Target, FAS1-like dehydratase domain-containing protein: MPLDPAVIGTELPPSTLTVDAGRLRFLAKAIGETNPVFTDDAAAKAAGHQSLPVPPTFLFSIELEQPDPFAWMARLGVDLRTVLHGEQRFDYHSVAHAGDTLTARPRIVDIYSKKGGALEFVVKQTDVTRADGTAVAELTSVIVIRNPGAAA

Starting binder: MSDIEIDVTESEAPGGSARLVHVHARRPDRDRERSVTLVFPRSPEAFFGHFGVARLDPNAPRTIRIYAADLDEEEQAEALREAIAFLREKLA

All structures and changes in binding below were computed, and none was checked by experiment.

## Mutant 1

With P58→L, A60→P and R62→A, predicted affinity rose over the starting binder. In the binder's loop, A60 had made no lasting contact, whereas P60 packed against target Y92, H93, S94 and V95. L58 only grazed the target, and A62 kept the backbone hydrogen bond to target Y92. The rigid proline ring plausibly helped, though its effect was not isolated. This became the running best.

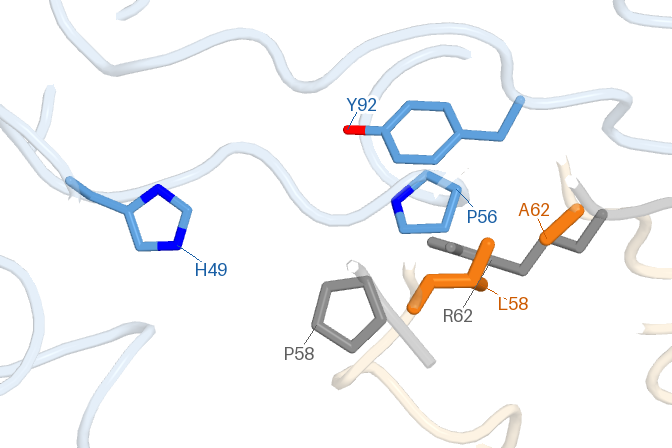
P58→L and R62→A near target H49, P56 and Y92, with old side chains gray, new ones orange and target residues blue. Throughout, dashed lines are the polar contacts of just the one model drawn; the text counts only contacts that most of the models share.

## Mutant 2

Computationally, the binder carrying F47→Y, L56→A and A62→K bound less well than the running best. Helix residue Y47 added a hydrogen bond to target H85, but shortening loop residue 56 gave up packing on target E33, F38 and P55. Binder P60 also left target Y92, H93 and S94, perhaps displaced by the lysine nearby.

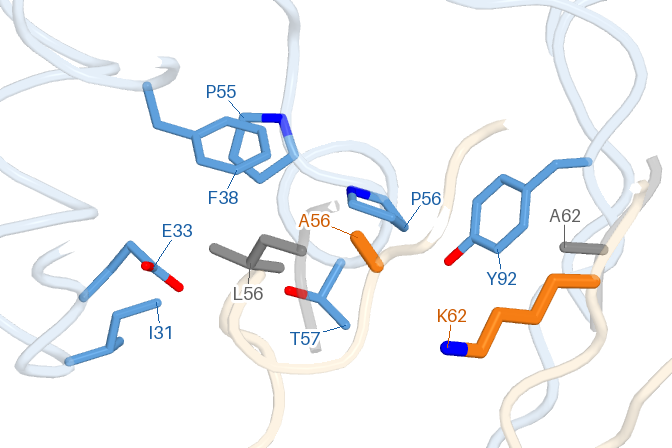
L56→A and A62→K with target E33, F38, P55 and Y92.

## Mutant 3

F48→L with I64→T: a worse predicted binder. Helix residue 48 lost its packing on target F60. In the binder's strand, T64 kept the backbone bond to target F90 but lost isoleucine's packing on target P56 and F90, a nonpolar patch probably ill suited to a small polar residue.

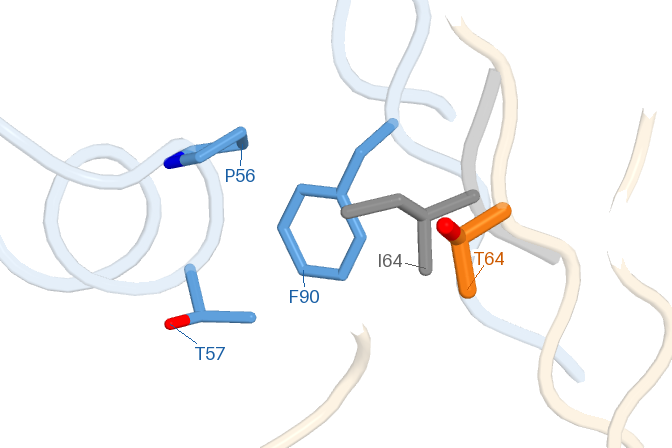
I64→T beside target P56, T57 and F90.

## Mutant 4

F47→Y, P60→A and I64→S together appeared strongly unfavorable to predicted binding. Y47 hydrogen-bonded to target H85, but A60 lost the contacts along target Y92–V95, and S64 no longer packed on target P56 and F90. The added polar bonding apparently could not repay the lost packing.

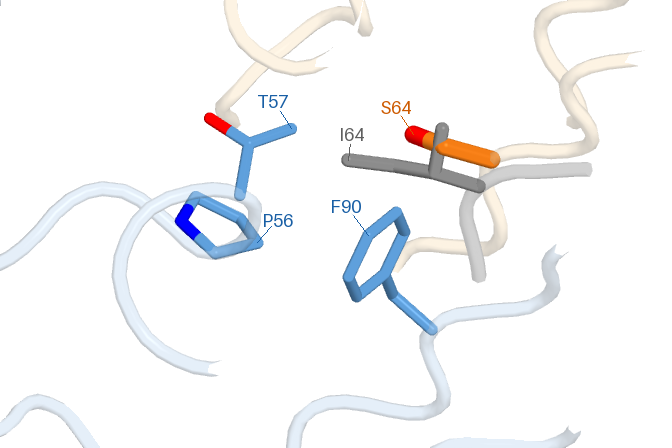
I64→S beside target P56, T57 and F90.

## Mutant 5

For the F48→Y, D57→P variant, modelled binding strength grew. The aromatic ring at 48 switched from target F60 to H85. Loop residue 57, previously without a stable contact, now brushed target P56 and Y92, and proline may also have stiffened the loop. Either mutation could have been responsible, and both entered the running best.

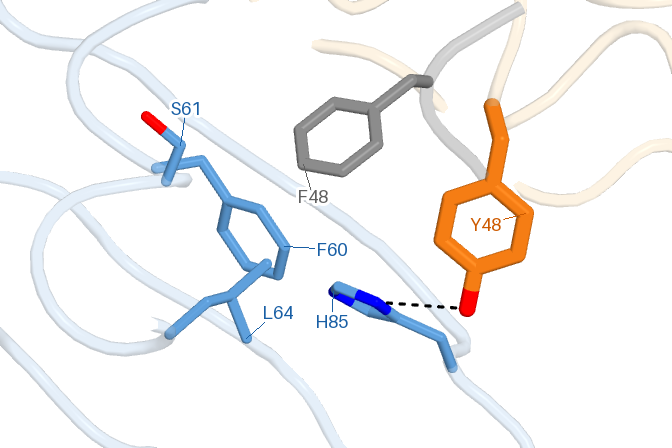
F48→Y with target F60, S61, L64 and H85.

## Mutant 6

With F51→T, G52→D and A68→Q, predicted affinity fell. In the binder's helix, F51 had packed on target T57, F60 and Q88, while T51 and D52 only skimmed target I31. Q68 preserved alanine's contacts with target G86, making the missing ring the likeliest cause.

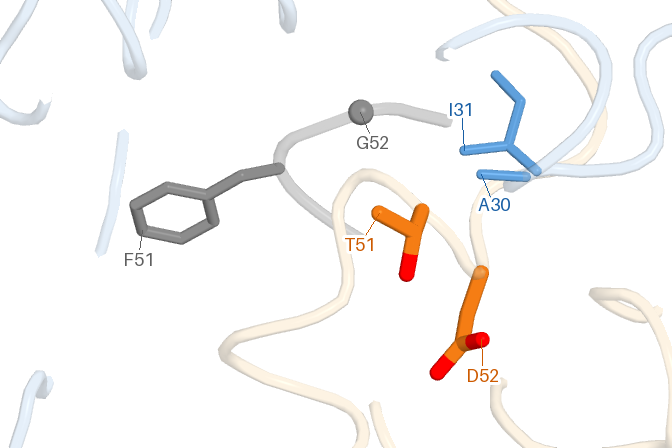
F51→T and G52→D near target A30 and I31, with the old binder overlaid on the new pose.

## Mutant 7

The binder carrying F47→Y alone was computed to bind less well than the running best. Tyrosine hydrogen-bonded to the backbone of target H85 and still packed on that residue, but lost phenylalanine's packing on target G86 and E87. Broad ring contact seemed worth more here than the hydroxyl's bond.

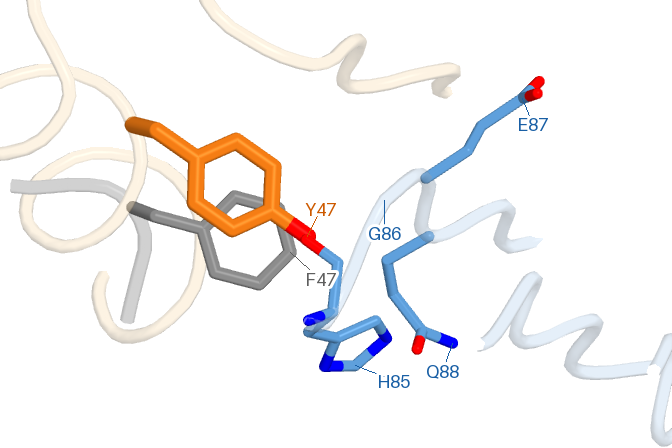
F47→Y alongside target H85, G86, E87 and Q88.

## Mutant 8

Y67→P: a better predicted binder. Tyrosine had packed on target E87, whereas proline, just past the binder's strand, only brushed target G86 and E87. Binder R65, however, left the like-charged target R89 and formed a salt bridge with E87. Removing the bulky ring may have opened the way for this pairing. P67 joined the running best.

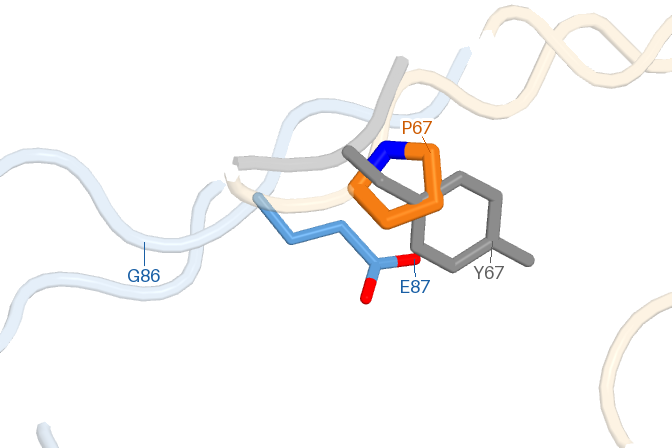
Y67→P beside target G86 and E87.

## Mutant 9

F47→K, F51→M and T63→H together appeared highly unfavorable to modelled binding. K47 bonded to the backbone of target H85 but lost packing on H85 and E87. M51 lay against target T57 instead of F60 and Q88, and strand residue H63 lost the hydrogen bond to target D91. Any of these losses could have contributed.

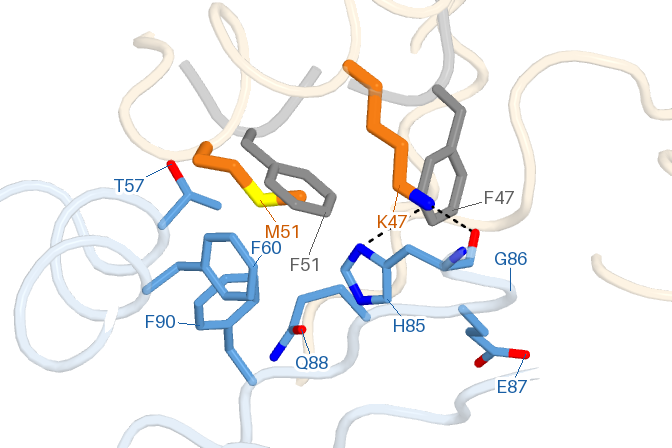
F51→M and F47→K with target T57, F60, H85, E87 and Q88.

## Mutant 10

For the F51→L, T63→N, A68→L variant, predicted binding strength shrank sharply. L51 and L68 kept their predecessors' contacts. N63 still hydrogen-bonded to target D91 but packed there instead of on target R89, while binder R65 again approached that arginine's like charge. These modest shifts did not readily explain so large a drop.

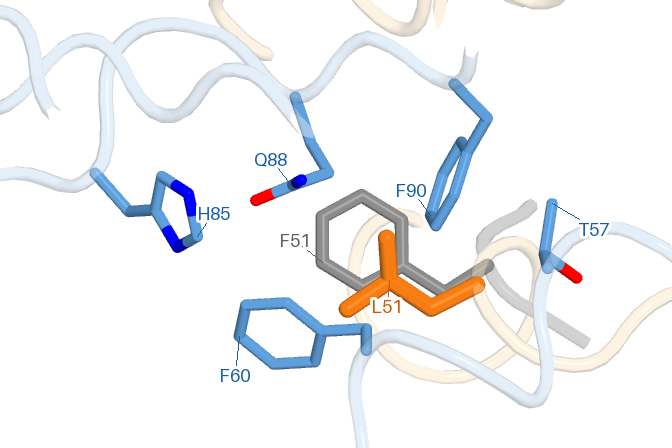
F51→L among target T57, F60, H85, Q88 and F90.

## Mutant 11

With V53→G, predicted affinity stayed about level. This loop valine had only grazed target I31 and T57, and glycine only grazed target E33, so there was probably little to lose. Binder Y48 and H50 picked up packing on target F60 and I31, respectively, without evident benefit. V53 was retained.

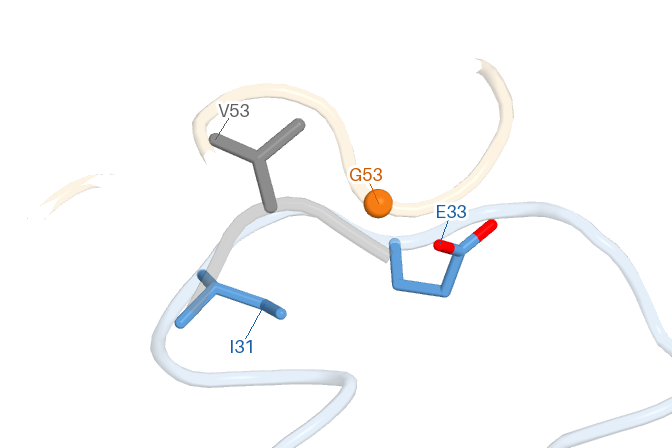
V53→G near target I31 and E33.

## Mutant 12

Computationally, the binder carrying F86→E bound comparably to the running best. On the binder's second helix, glutamate replaced a glancing contact with target R89 by a salt bridge, but sat near the acidic target D91. Binder R65 and K90 also came close to R89, so attraction and repulsion may have cancelled. F86 was retained.

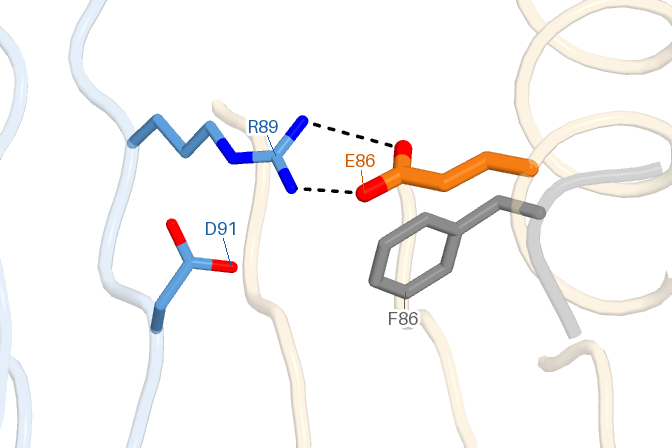
F86→E near target R89 and D91.

## Mutant 13

Y48→R with T63→K: a weaker binder in the prediction. R48 lost the ring's packing on target H85. K63 gave up the hydrogen bond to target D91 and packing on R89, and placed a positive charge beside that arginine. A salt bridge from binder R34 to target D91 apparently did not compensate.

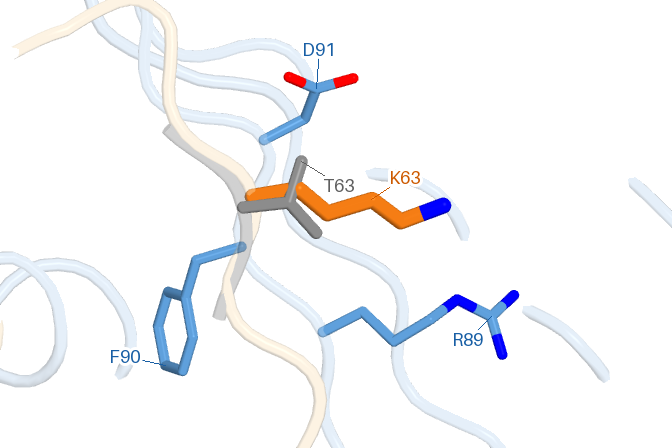
T63→K opposite target R89, F90 and D91.

## Mutant 14

F51→V with I66→S appeared very unfavorable to predicted binding. V51 packed on target T57 but lost the backbone hydrogen bond to it and no longer reached target F60 or Q88. S66 kept its backbone bond to Q88, though serine may support a strand less well than isoleucine.

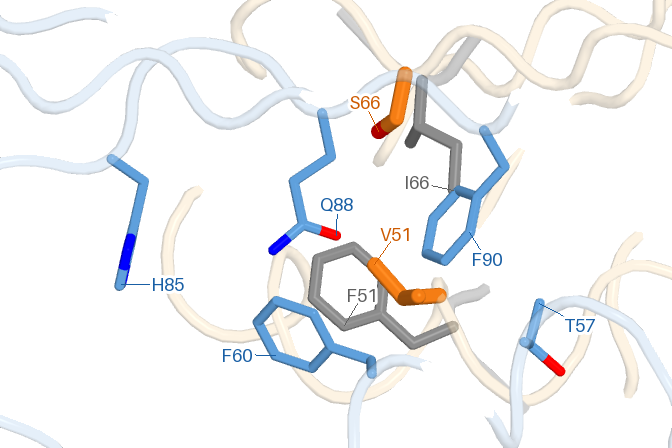
F51→V and I66→S with target T57, F60, Q88 and F90.

## Mutant 15

For the R55→K, P57→L, P60→N variant, computed binding strength dropped steeply. K55 lost a faint contact with target E33, and L57 gained packing on target P56. N60 lost the whole patch on target Y92–V95, as A60 had. Removing both prolines may also have loosened the loop.

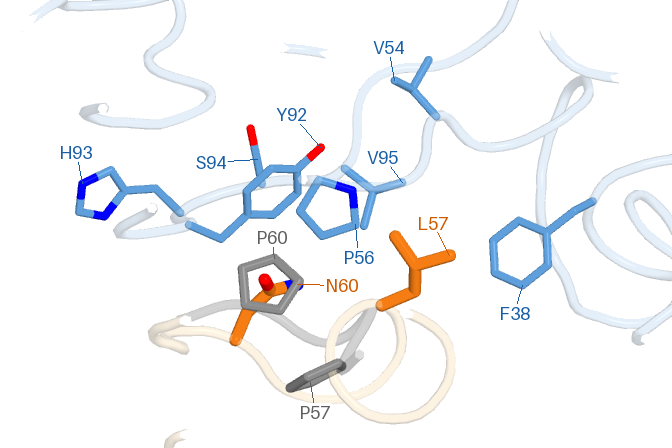
P60→N and P57→L with target P56, Y92, H93, S94 and V95.

## Mutant 16

With L58→G and A62→R, predicted affinity fell sharply. L58 had by now settled against target F38 and P53, which glycine did not engage. R62 kept the backbone bond to target Y92, but binder P60 left target Y92, H93 and S94. The same had happened with K62, suggesting that a long basic side chain here disturbs the loop.

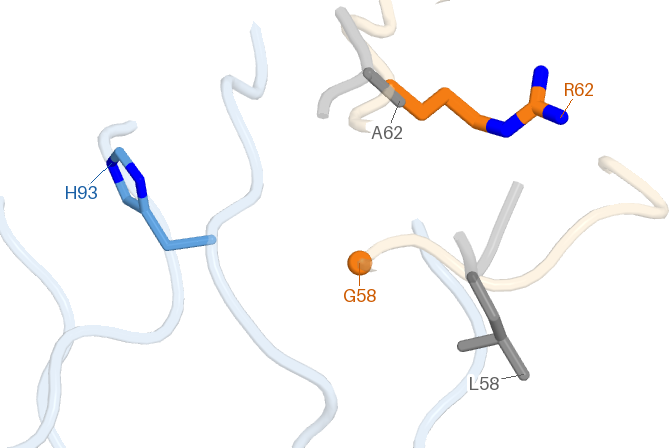
L58→G and A62→R near target H93, with the old binder overlaid on the new pose.

## Mutant 17

The binder carrying A54→G and P67→S was modelled as binding less well than the running best. Loop residue A54 had packed on target E33, F38 and P55, whereas glycine made only faint contacts. S67, like proline, scarcely met the target. The lost methyl group and greater backbone freedom were both plausible costs.

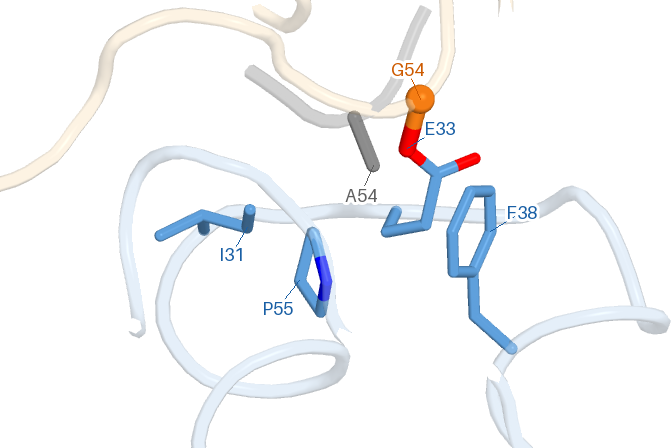
A54→G near target I31, E33, F38 and P55.

## Mutant 18

I66→P: a far worse predicted binder. Isoleucine had paired its backbone with target Q88, and the variant could not be placed on the target with confidence. Proline lacks an amide hydrogen and distorts strands, so it probably disrupted that pairing.

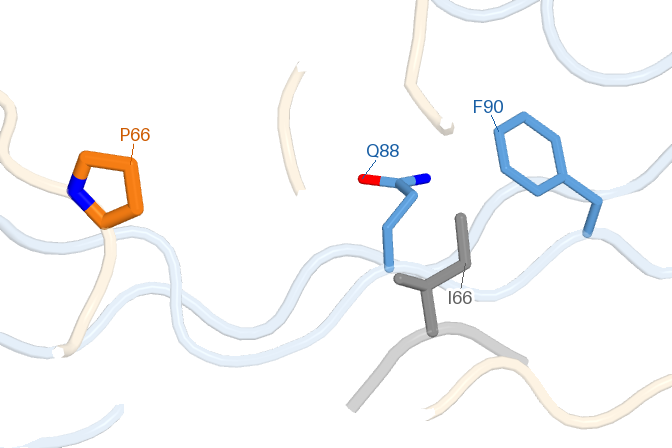
I66→P near target Q88 and F90, with the variant overlaid on the earlier design's pose.

## The overall best

Mutant 8 was the best design, carrying P58→L, A60→P, R62→A, F48→Y, D57→P and Y67→P. It was predicted to bind far better than the starting binder, with a confidently modelled interface.

Final sequence: MSDIEIDVTESEAPGGSARLVHVHARRPDRDRERSVTLVFPRSPEAFYGHFGVARLPLNPPATIRIPAADLDEEEQAEALREAIAFLREKLA

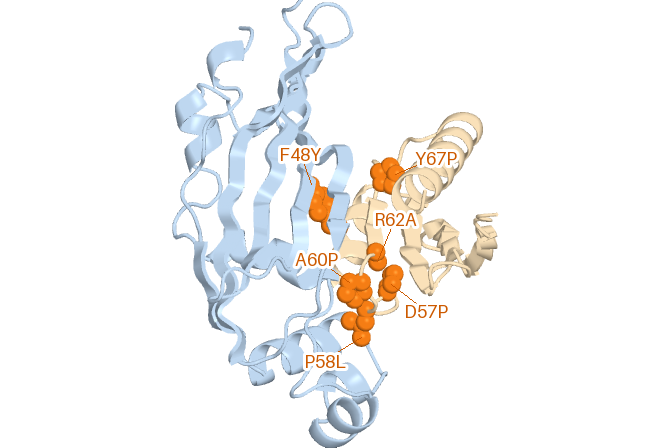
The final complex, with the target pale blue, the binder pale orange and side chains that differ from the start as orange spheres.

## What the target wants

The predictions favor a binder strand running along the target's exposed strand edge, with binder positions 62, 64, 66 and 68 bonding backbone to backbone with target Y92, F90, Q88 and G86. Along it, they favor a small residue at 62, threonine at 63 for target D91, hydrophobic isoleucine at 64 against target P56 and F90, and arginine at 65 paired with target E87, helped by proline at 67.

In the binder's helix, they favor aromatic rings: F47 on target H85 and E87, Y48 on H85, and F51 on F60 and Q88. In the following loop, they favor nonpolar side chains, with A54 and L58 around target F38, P57 between them, and P60 on target Y92–V95. Most of these preferences were inferred from combined mutations.

The predictions disfavor proline at 66, tyrosine at 47 and, less certainly, small polar residues at 64, long basic ones at 62, non-aromatic ones at 51 and glycine at 54 or 58. Charges near target R89 and D91 need care, since attracting one can mean repelling the other.